Interviewer: A tyrosine sits midway along a strand of the target, ringed by side chains from our 73-residue minibinder. The target is a putative transcriptional regulator from an unclassified Acidovorax, or possibly one domain of it.

Target sequence: MGDGADVLHDDVVIGYISLSREWVTRRLKITRHEDLRFIHGYGDSMSDTFEDGDILLVNSGARDPSQADGVYVLEAGHRVFIKRVTERFDGSFEVSSDNPKVKMVDILDGNSQIEVRGRVVWVWKGKKL

Starting binder: SKAYISVKEIDGEIRIFFIFLDKEGALPIPDNYVDEDGNVHPNEEFRKMSKKERIEDLKKHNPELYELLKKLQ

Predicted starting complex, target first:
Amino acid sequence: MGDGADVLHDDVVIGYISLSREWVTRRLKITRHEDLRFIHGYGDSMSDTFEDGDILLVNSGARDPSQADGVYVLEAGHRVFIKRVTERFDGSFEVSSDNPKVKMVDILDGNSQIEVRGRVVWVWKGKKL
Amino acid sequence: SKAYISVKEIDGEIRIFFIFLDKEGALPIPDNYVDEDGNVHPNEEFRKMSKKERIEDLKKHNPELYELLKKLQ
Repeated sequence: MGDGADVLHDDVVIGYISLSREWVTRRLKITRHEDLRFIHGYGDSMSDTFEDGDILLVNSGARDPSQADGVYVLEAGHRVFIKRVTERFDGSFEVSSDNPKVKMVDILDGNSQIEVRGRVVWVWKGKKL
Repeated sequence: SKAYISVKEIDGEIRIFFIFLDKEGALPIPDNYVDEDGNVHPNEEFRKMSKKERIEDLKKHNPELYELLKKLQ
């Protein structure tokens, strides 16, 4: 709820990232704007791949991990996870964390109640301390 | 706090606007350009833009989001 002003408030912050359309189309394989999604990284389970506060570019059209191994956004109920997904020879998927201190590995095998929402295709570093 | 995102193609490039309604919730967006080879560069033209200029740029390229954000304040 604004204060009745017909302009954006003084505290508004606008940041920019610009991408070559050629790079997005040819390299990321994204031809529609609506498939570009942005989320921030959280926690340390994917450290050195990304850190808490990094900006992650997600191709939300890339929902089939059998098409590419990679880092995926996974949804289980109300929770969202960002993990590495690798197809095994038996057609199941290994779900792992890139931080070597995190040893937990899970398997997705068609009985899982986990939905794939997209593939992380790029990382921008957040604030450096 | 909540980020609002606008994605527009402008002059052959994809410009992503990250909009935060208050400074405390704002993420540090680096104002970068990714070239056709995927190399990341500072975008000095964006980095020189004042807040007023950035708001006018948003209004020009996504007037519907601009109007929505006015109502949310």

How does the binder hold that tyrosine?

Designer: That is target Y16. The binder's second and third strands pair with the target backbone around it, and two helices add contacts. Every structure and outcome here is a computational prediction, with no experiment behind it. Each binder mutant is compared with the parent, meaning the best design so far.

Interviewer: What is the predicted outcome of I14R, K23E, V34S and E36Q together?

Designer: A large reduction in binding. In the parent, binder I14 and K23 make backbone hydrogen bonds to the target, V34 rests against target L19 and W23, and E36 meets target E22. Serine may give up useful hydrophobic contact, but the mutant cannot be placed reliably, so no single mutation takes the blame.

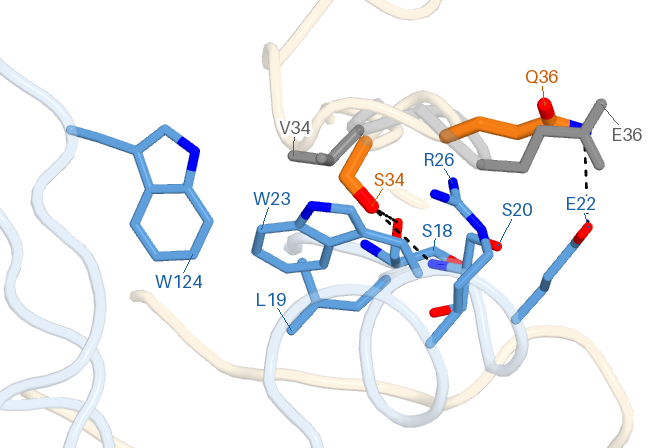
V34S and E36Q, with old side chains gray and new ones orange, beside target residues in blue, including L19, E22 and W23. Dashes in these pictures mark polar contacts in a single prediction; only those that persist from model to model count as bonds in the text.

Interviewer: Is the mutant with I5V, K8T, E9N and I19F predicted to bind more strongly?

Designer: No, it appears to bind far more weakly. On the binder's first strand, the shorter V5 hardly reaches target F38, and neutral N9 loses the salt bridge to target R21. Either loss could matter. Position 8 has no lasting contact, and position 19 touches target I14 before and after.

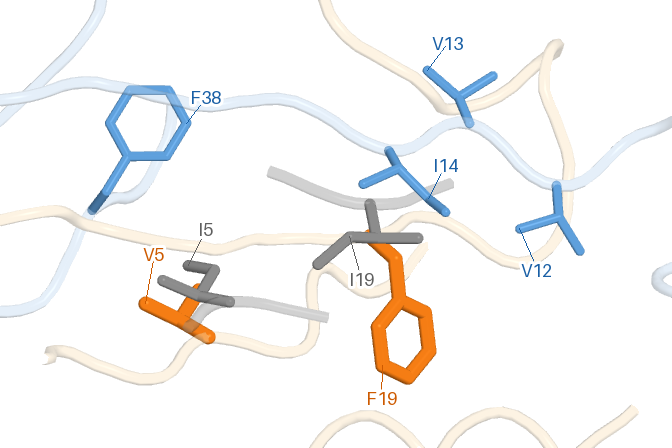
I19F and I5V with target V12, V13, I14 and F38.

Interviewer: Is complex formation favoured or disfavoured by N32T with F46Y?

Designer: Favoured in the prediction, so this becomes the parent. Binder T32, on the third strand, keeps the backbone bond to target S18. Binder Y46, on the first helix, stays against target Y16 and trades target S18 for G15. Threonine's preference for strands may help, though the two mutations share the result.

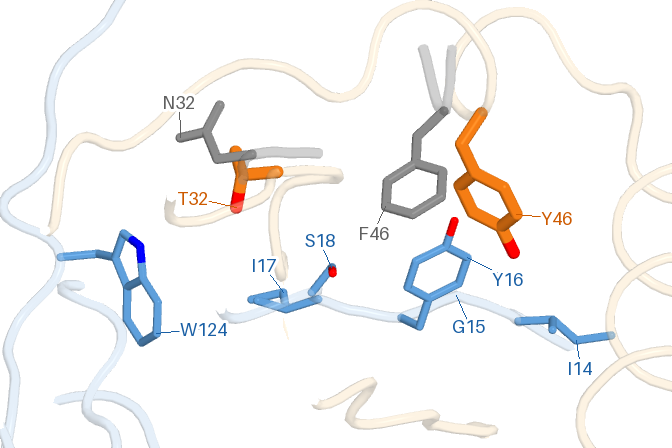
N32T and F46Y along target G15, Y16, I17 and S18.

Interviewer: Does I14L gain or lose affinity relative to this parent?

Designer: Neither, as modelled, and the parent stays. This second-strand residue keeps its backbone bond to target L19 and its contact with target H33, while exchanging target R21 for V24. Either hydrophobic isomer seems to fit.

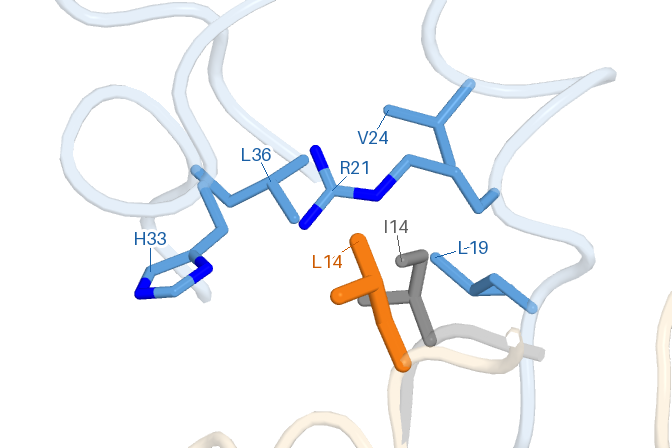
I14L among target L19, R21, V24 and H33.

Interviewer: Do F18L and Y46M leave binding better or worse?

Designer: Much worse, by prediction. On the second strand, binder L18 keeps its backbone bond but loses the ring's packing against target G15 and Y16. Binder M46 retains only target Y16. Glycine leaves the backbone exposed, and flat rings may cover that patch well.

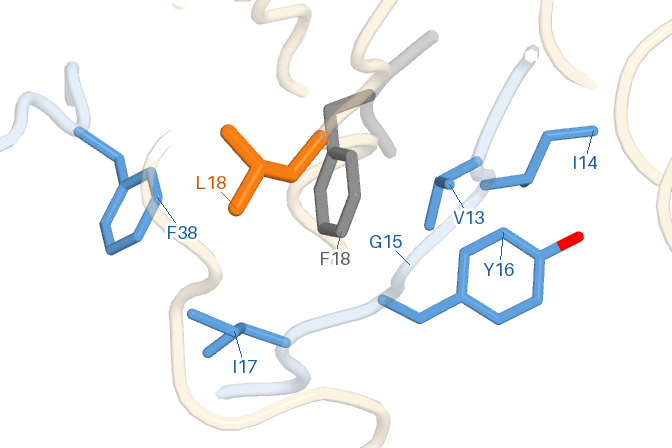
F18L beside target G15, Y16, I17 and F38.

Interviewer: Would you expect Y46R to destabilise the complex?

Designer: Yes, the modelled complex is likely destabilised. Arginine still reaches target Y16 but leaves target G15, and binder N43 loses its hydrogen bond to that tyrosine. I infer that a flexible, charged chain is a poor substitute for the ring.

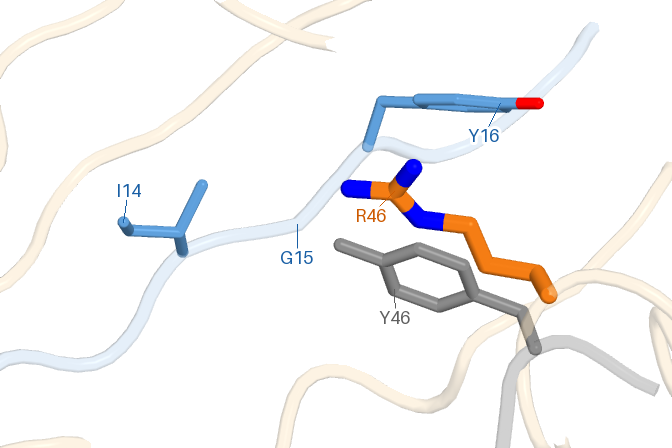
Y46R with target I14, G15 and Y16.

Interviewer: What happens to binding with Y33G and K70T?

Designer: No meaningful shift is predicted, so neither is kept. Glycine at binder 33 gives up most of the contact with target S18. Position 70, on the third helix, has no steady partner in the parent, and threonine only grazes target G4 and L8. Neither original side chain looks essential.

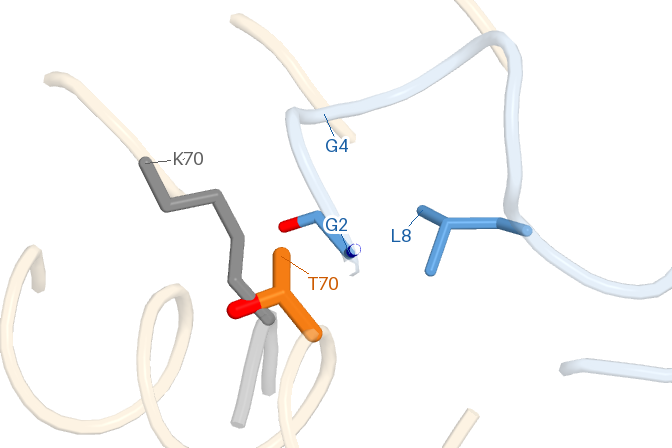
K70T near target G2, G4 and L8.

Interviewer: Is V7K with I19F predicted to tighten binding?

Designer: No, it appears to weaken it. Binder K7 keeps target H33, swaps target E34 for L36 and bonds to that leucine's backbone, while binder F19 settles against target I14. Those gains don't explain the decline. The cost may lie elsewhere, as binder I16 loses target L36 and binder I29 loses target I17 and F38.

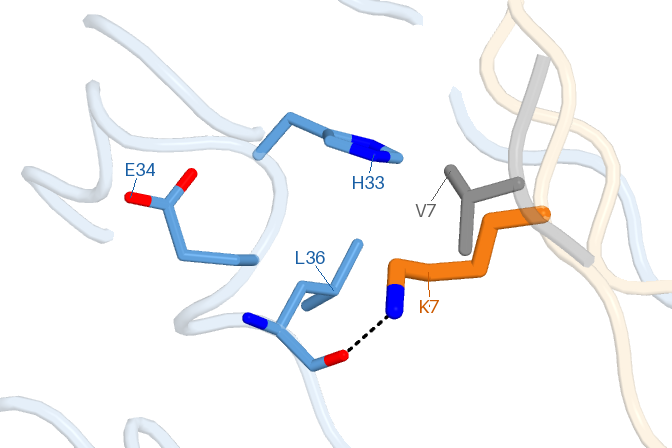
V7K beside target H33, E34 and L36.

Interviewer: Do F18L and Y46F favour or disfavour the complex?

Designer: They are predicted to disfavour it. Binder L18 shifts its packing from target G15 and Y16 to I17, and binder F46 touches only target Y16. The decline is smaller than for F18L with Y46M. Those mutants differ only at 46, which supports an aromatic ring there.

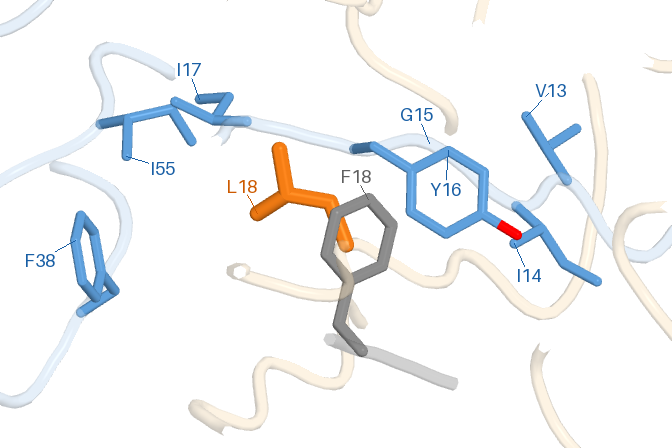
F18L with target G15, Y16, I17 and I55.

Interviewer: Is affinity gained or lost with D57F?

Designer: Neither; computed affinity is about level. The aspartate on the binder's second helix only brushes target Y16. Phenylalanine lies against it, but binder N43 loses its hydrogen bond there, so the effects may cancel. The parent keeps D57.

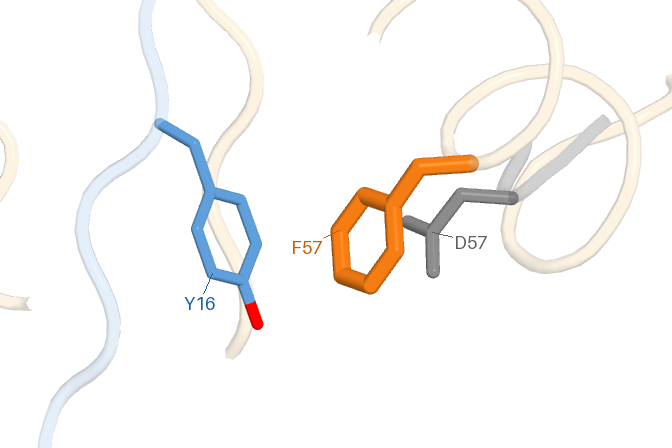
D57F next to target Y16.

Interviewer: Does V34Y bind better or worse than the parent?

Designer: Far worse, in the prediction. Tyrosine keeps valine's backbone bonds and its contacts with target L19 and W23, adds target I17 and W122, and hydrogen bonds to target W122 and W124. However, binder E9 and G12 lose contacts with target R21. The bulky ring probably fits only by displacing other parts of the interface.

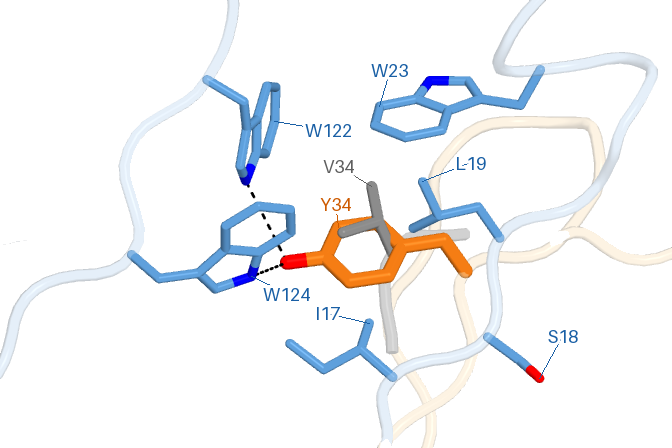
V34Y among target L19, W23, W122 and W124.

Interviewer: Should F20G with L21Y destabilise the complex?

Designer: Yes, lower stability is expected. Binder G20 preserves the backbone bond to target V13 but has no side chain to cover that valine. In the following loop, binder Y21 gains contact with target D11 and V12. That may not repay the missing ring and a more flexible strand.

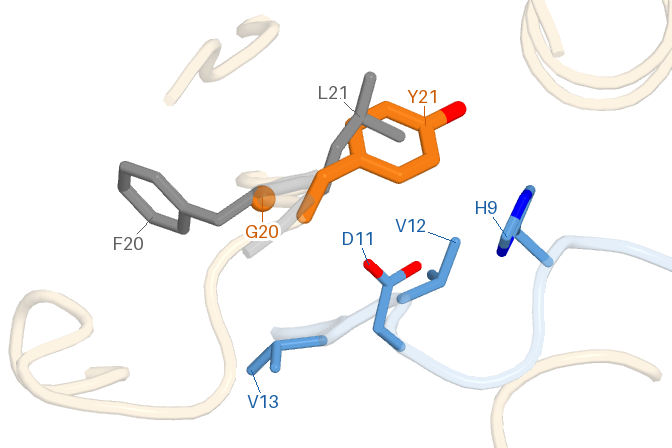
F20G and L21Y near target D11, V12 and V13, with the old binder laid onto the new pose.

Interviewer: What is the binding outcome of T32A?

Designer: A predicted reduction. The backbone bond to target S18 survives, so the direct contact doesn't explain it. Alanine favours strands less than threonine and may loosen the pairing. Farther away, binder G12 loses its bond to target R21.

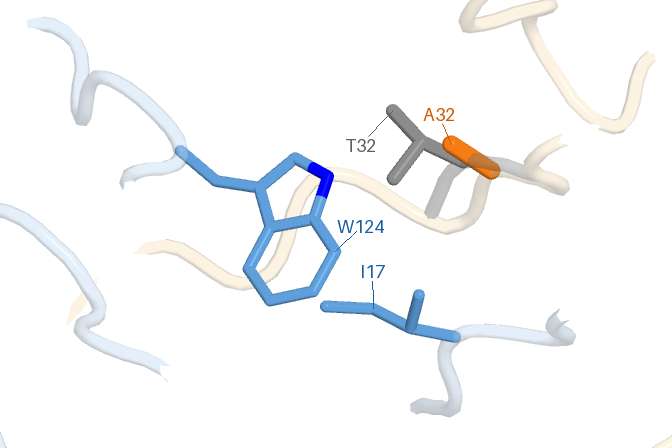
T32A with target I17 and W124.

Interviewer: Are R15W, I29V, T32L and L69Y predicted to strengthen binding?

Designer: No, it looks much weaker. Binder W15 adds target S18 to its contacts, L32 gains target I17 and a backbone bond to target Y16, and Y69 moves from target L8 to V12. Shortening binder I29 removes that loop residue's hold on target I17, F38 and I55. This is a plausible cause, though four mutations leave it unproven.

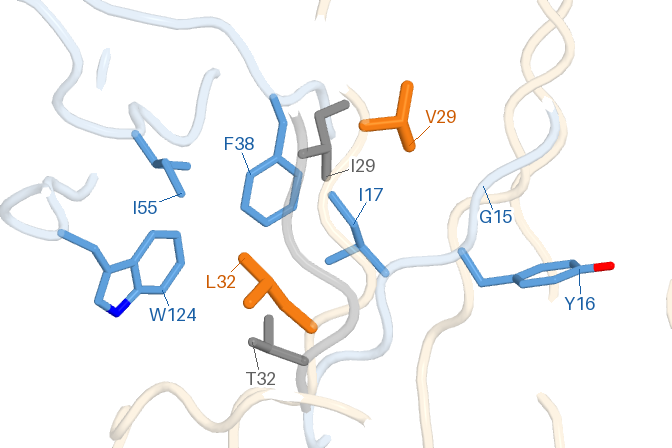
T32L and I29V with target I17, F38 and I55.

Interviewer: Is association favoured or disfavoured by V7R with F18Q?

Designer: Strongly disfavoured, as computed. Binder R7 adds a hydrogen bond to the backbone of target H33. Binder Q18 bonds to target H40 but stops packing against target G15 and Y16. Polar groups must shed water to make such bonds, which may leave too little benefit to replace the nonpolar contact.

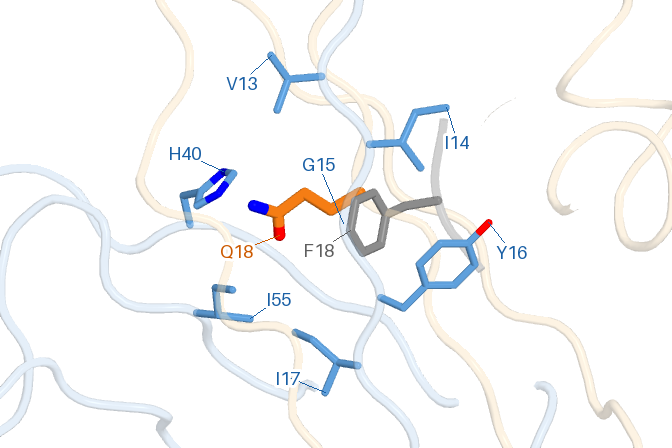
F18Q beside target G15, Y16 and H40.

Interviewer: Does the mutant with G12Q, L27M, V34L and N43F gain or lose affinity?

Designer: It loses predicted affinity. Binder Q12 keeps the backbone bond to target R21, M27 trades target I39 for G53, and F43 replaces a hydrogen bond to target Y16 with packing. Binder L34 extends to target W122 and W124. Extra bulk at 34 may again hurt, but it isn't isolated here.

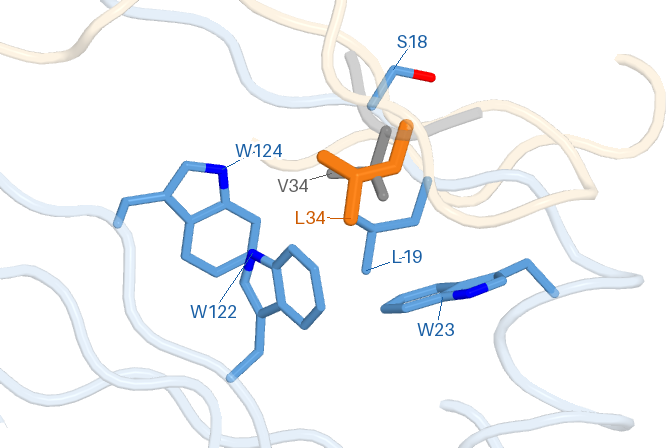
V34L among target L19, W23, W122 and W124.

Interviewer: Is binding better or worse with I5Q?

Designer: Better, as modelled, and this becomes the parent. Isoleucine here touches target R37. Glutamine keeps that contact, adds target F38 and hydrogen bonds to its backbone. The amide seems well placed to satisfy a backbone group that a hydrocarbon cannot.

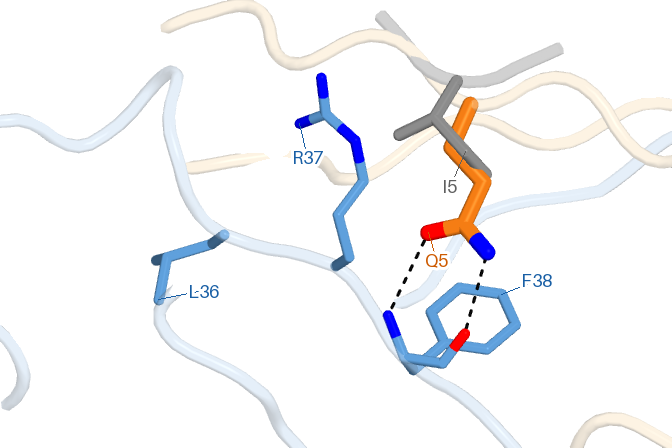
I5Q along target L36, R37 and F38.

Interviewer: Would you expect E13K, F18M, P28D and G38T to destabilise the complex?

Designer: No, it is predicted to be stabilised, and all four are kept. On the binder's fourth strand, glycine scarcely reaches target W23 and W122, whereas T38 touches both and hydrogen bonds to the former. Binder M18 keeps its backbone bond and target F38, though it loses the ring's other packing. Binder K13 loses the bond to target S18, and D28 preserves the backbone bond to target H40. Threonine is a tempting explanation, but the credit belongs to the set.

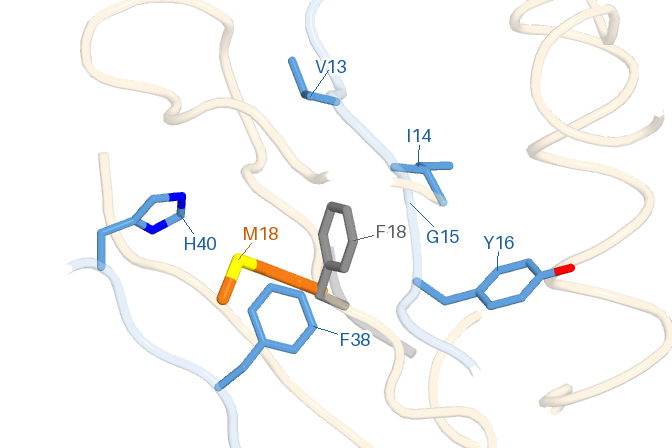
F18M with target G15, Y16, F38 and H40.

Interviewer: Which design is best overall?

Designer: That one, carrying I5Q, E13K, F18M, P28D, N32T, G38T and F46Y. It is predicted to bind far better than the start, with a confidently modelled interface.

Final binder: SKAYQSVKEIDGKIRIFMIFLDKEGALDIPDTYVDEDTNVHPNEEYRKMSKKERIEDLKKHNPELYELLKKLQ

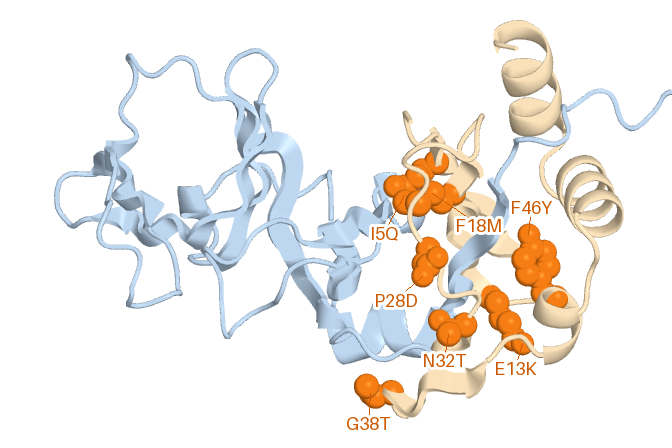
The whole final complex, with the target pale blue, the binder pale orange and side chains that differ from the start as orange spheres.

Interviewer: What does this target want from a binder?

Designer: The predictions favour backbone pairing along target D11 to R21, backed by closely fitted side chains. On the binder, that means tyrosine at 46 against target G15 and Y16, threonine at 32, compact valine at 34 against target L19 and W23, and glutamine at 5 reaching the backbone of target F38. Binder 14 accepts isoleucine or leucine.

With less certainty, because the mutations come in groups, they favour glutamate at binder 9 for target R21, phenylalanine or methionine at 18, a ring at 20, isoleucine at 29 and threonine at 38 beside the target's tryptophans. They argue against a bulky ring at 34, arginine or methionine at 46 and alanine at 32, and more tentatively against long positive side chains at 7. New local contacts are no guarantee of better predicted binding, especially when others are lost elsewhere.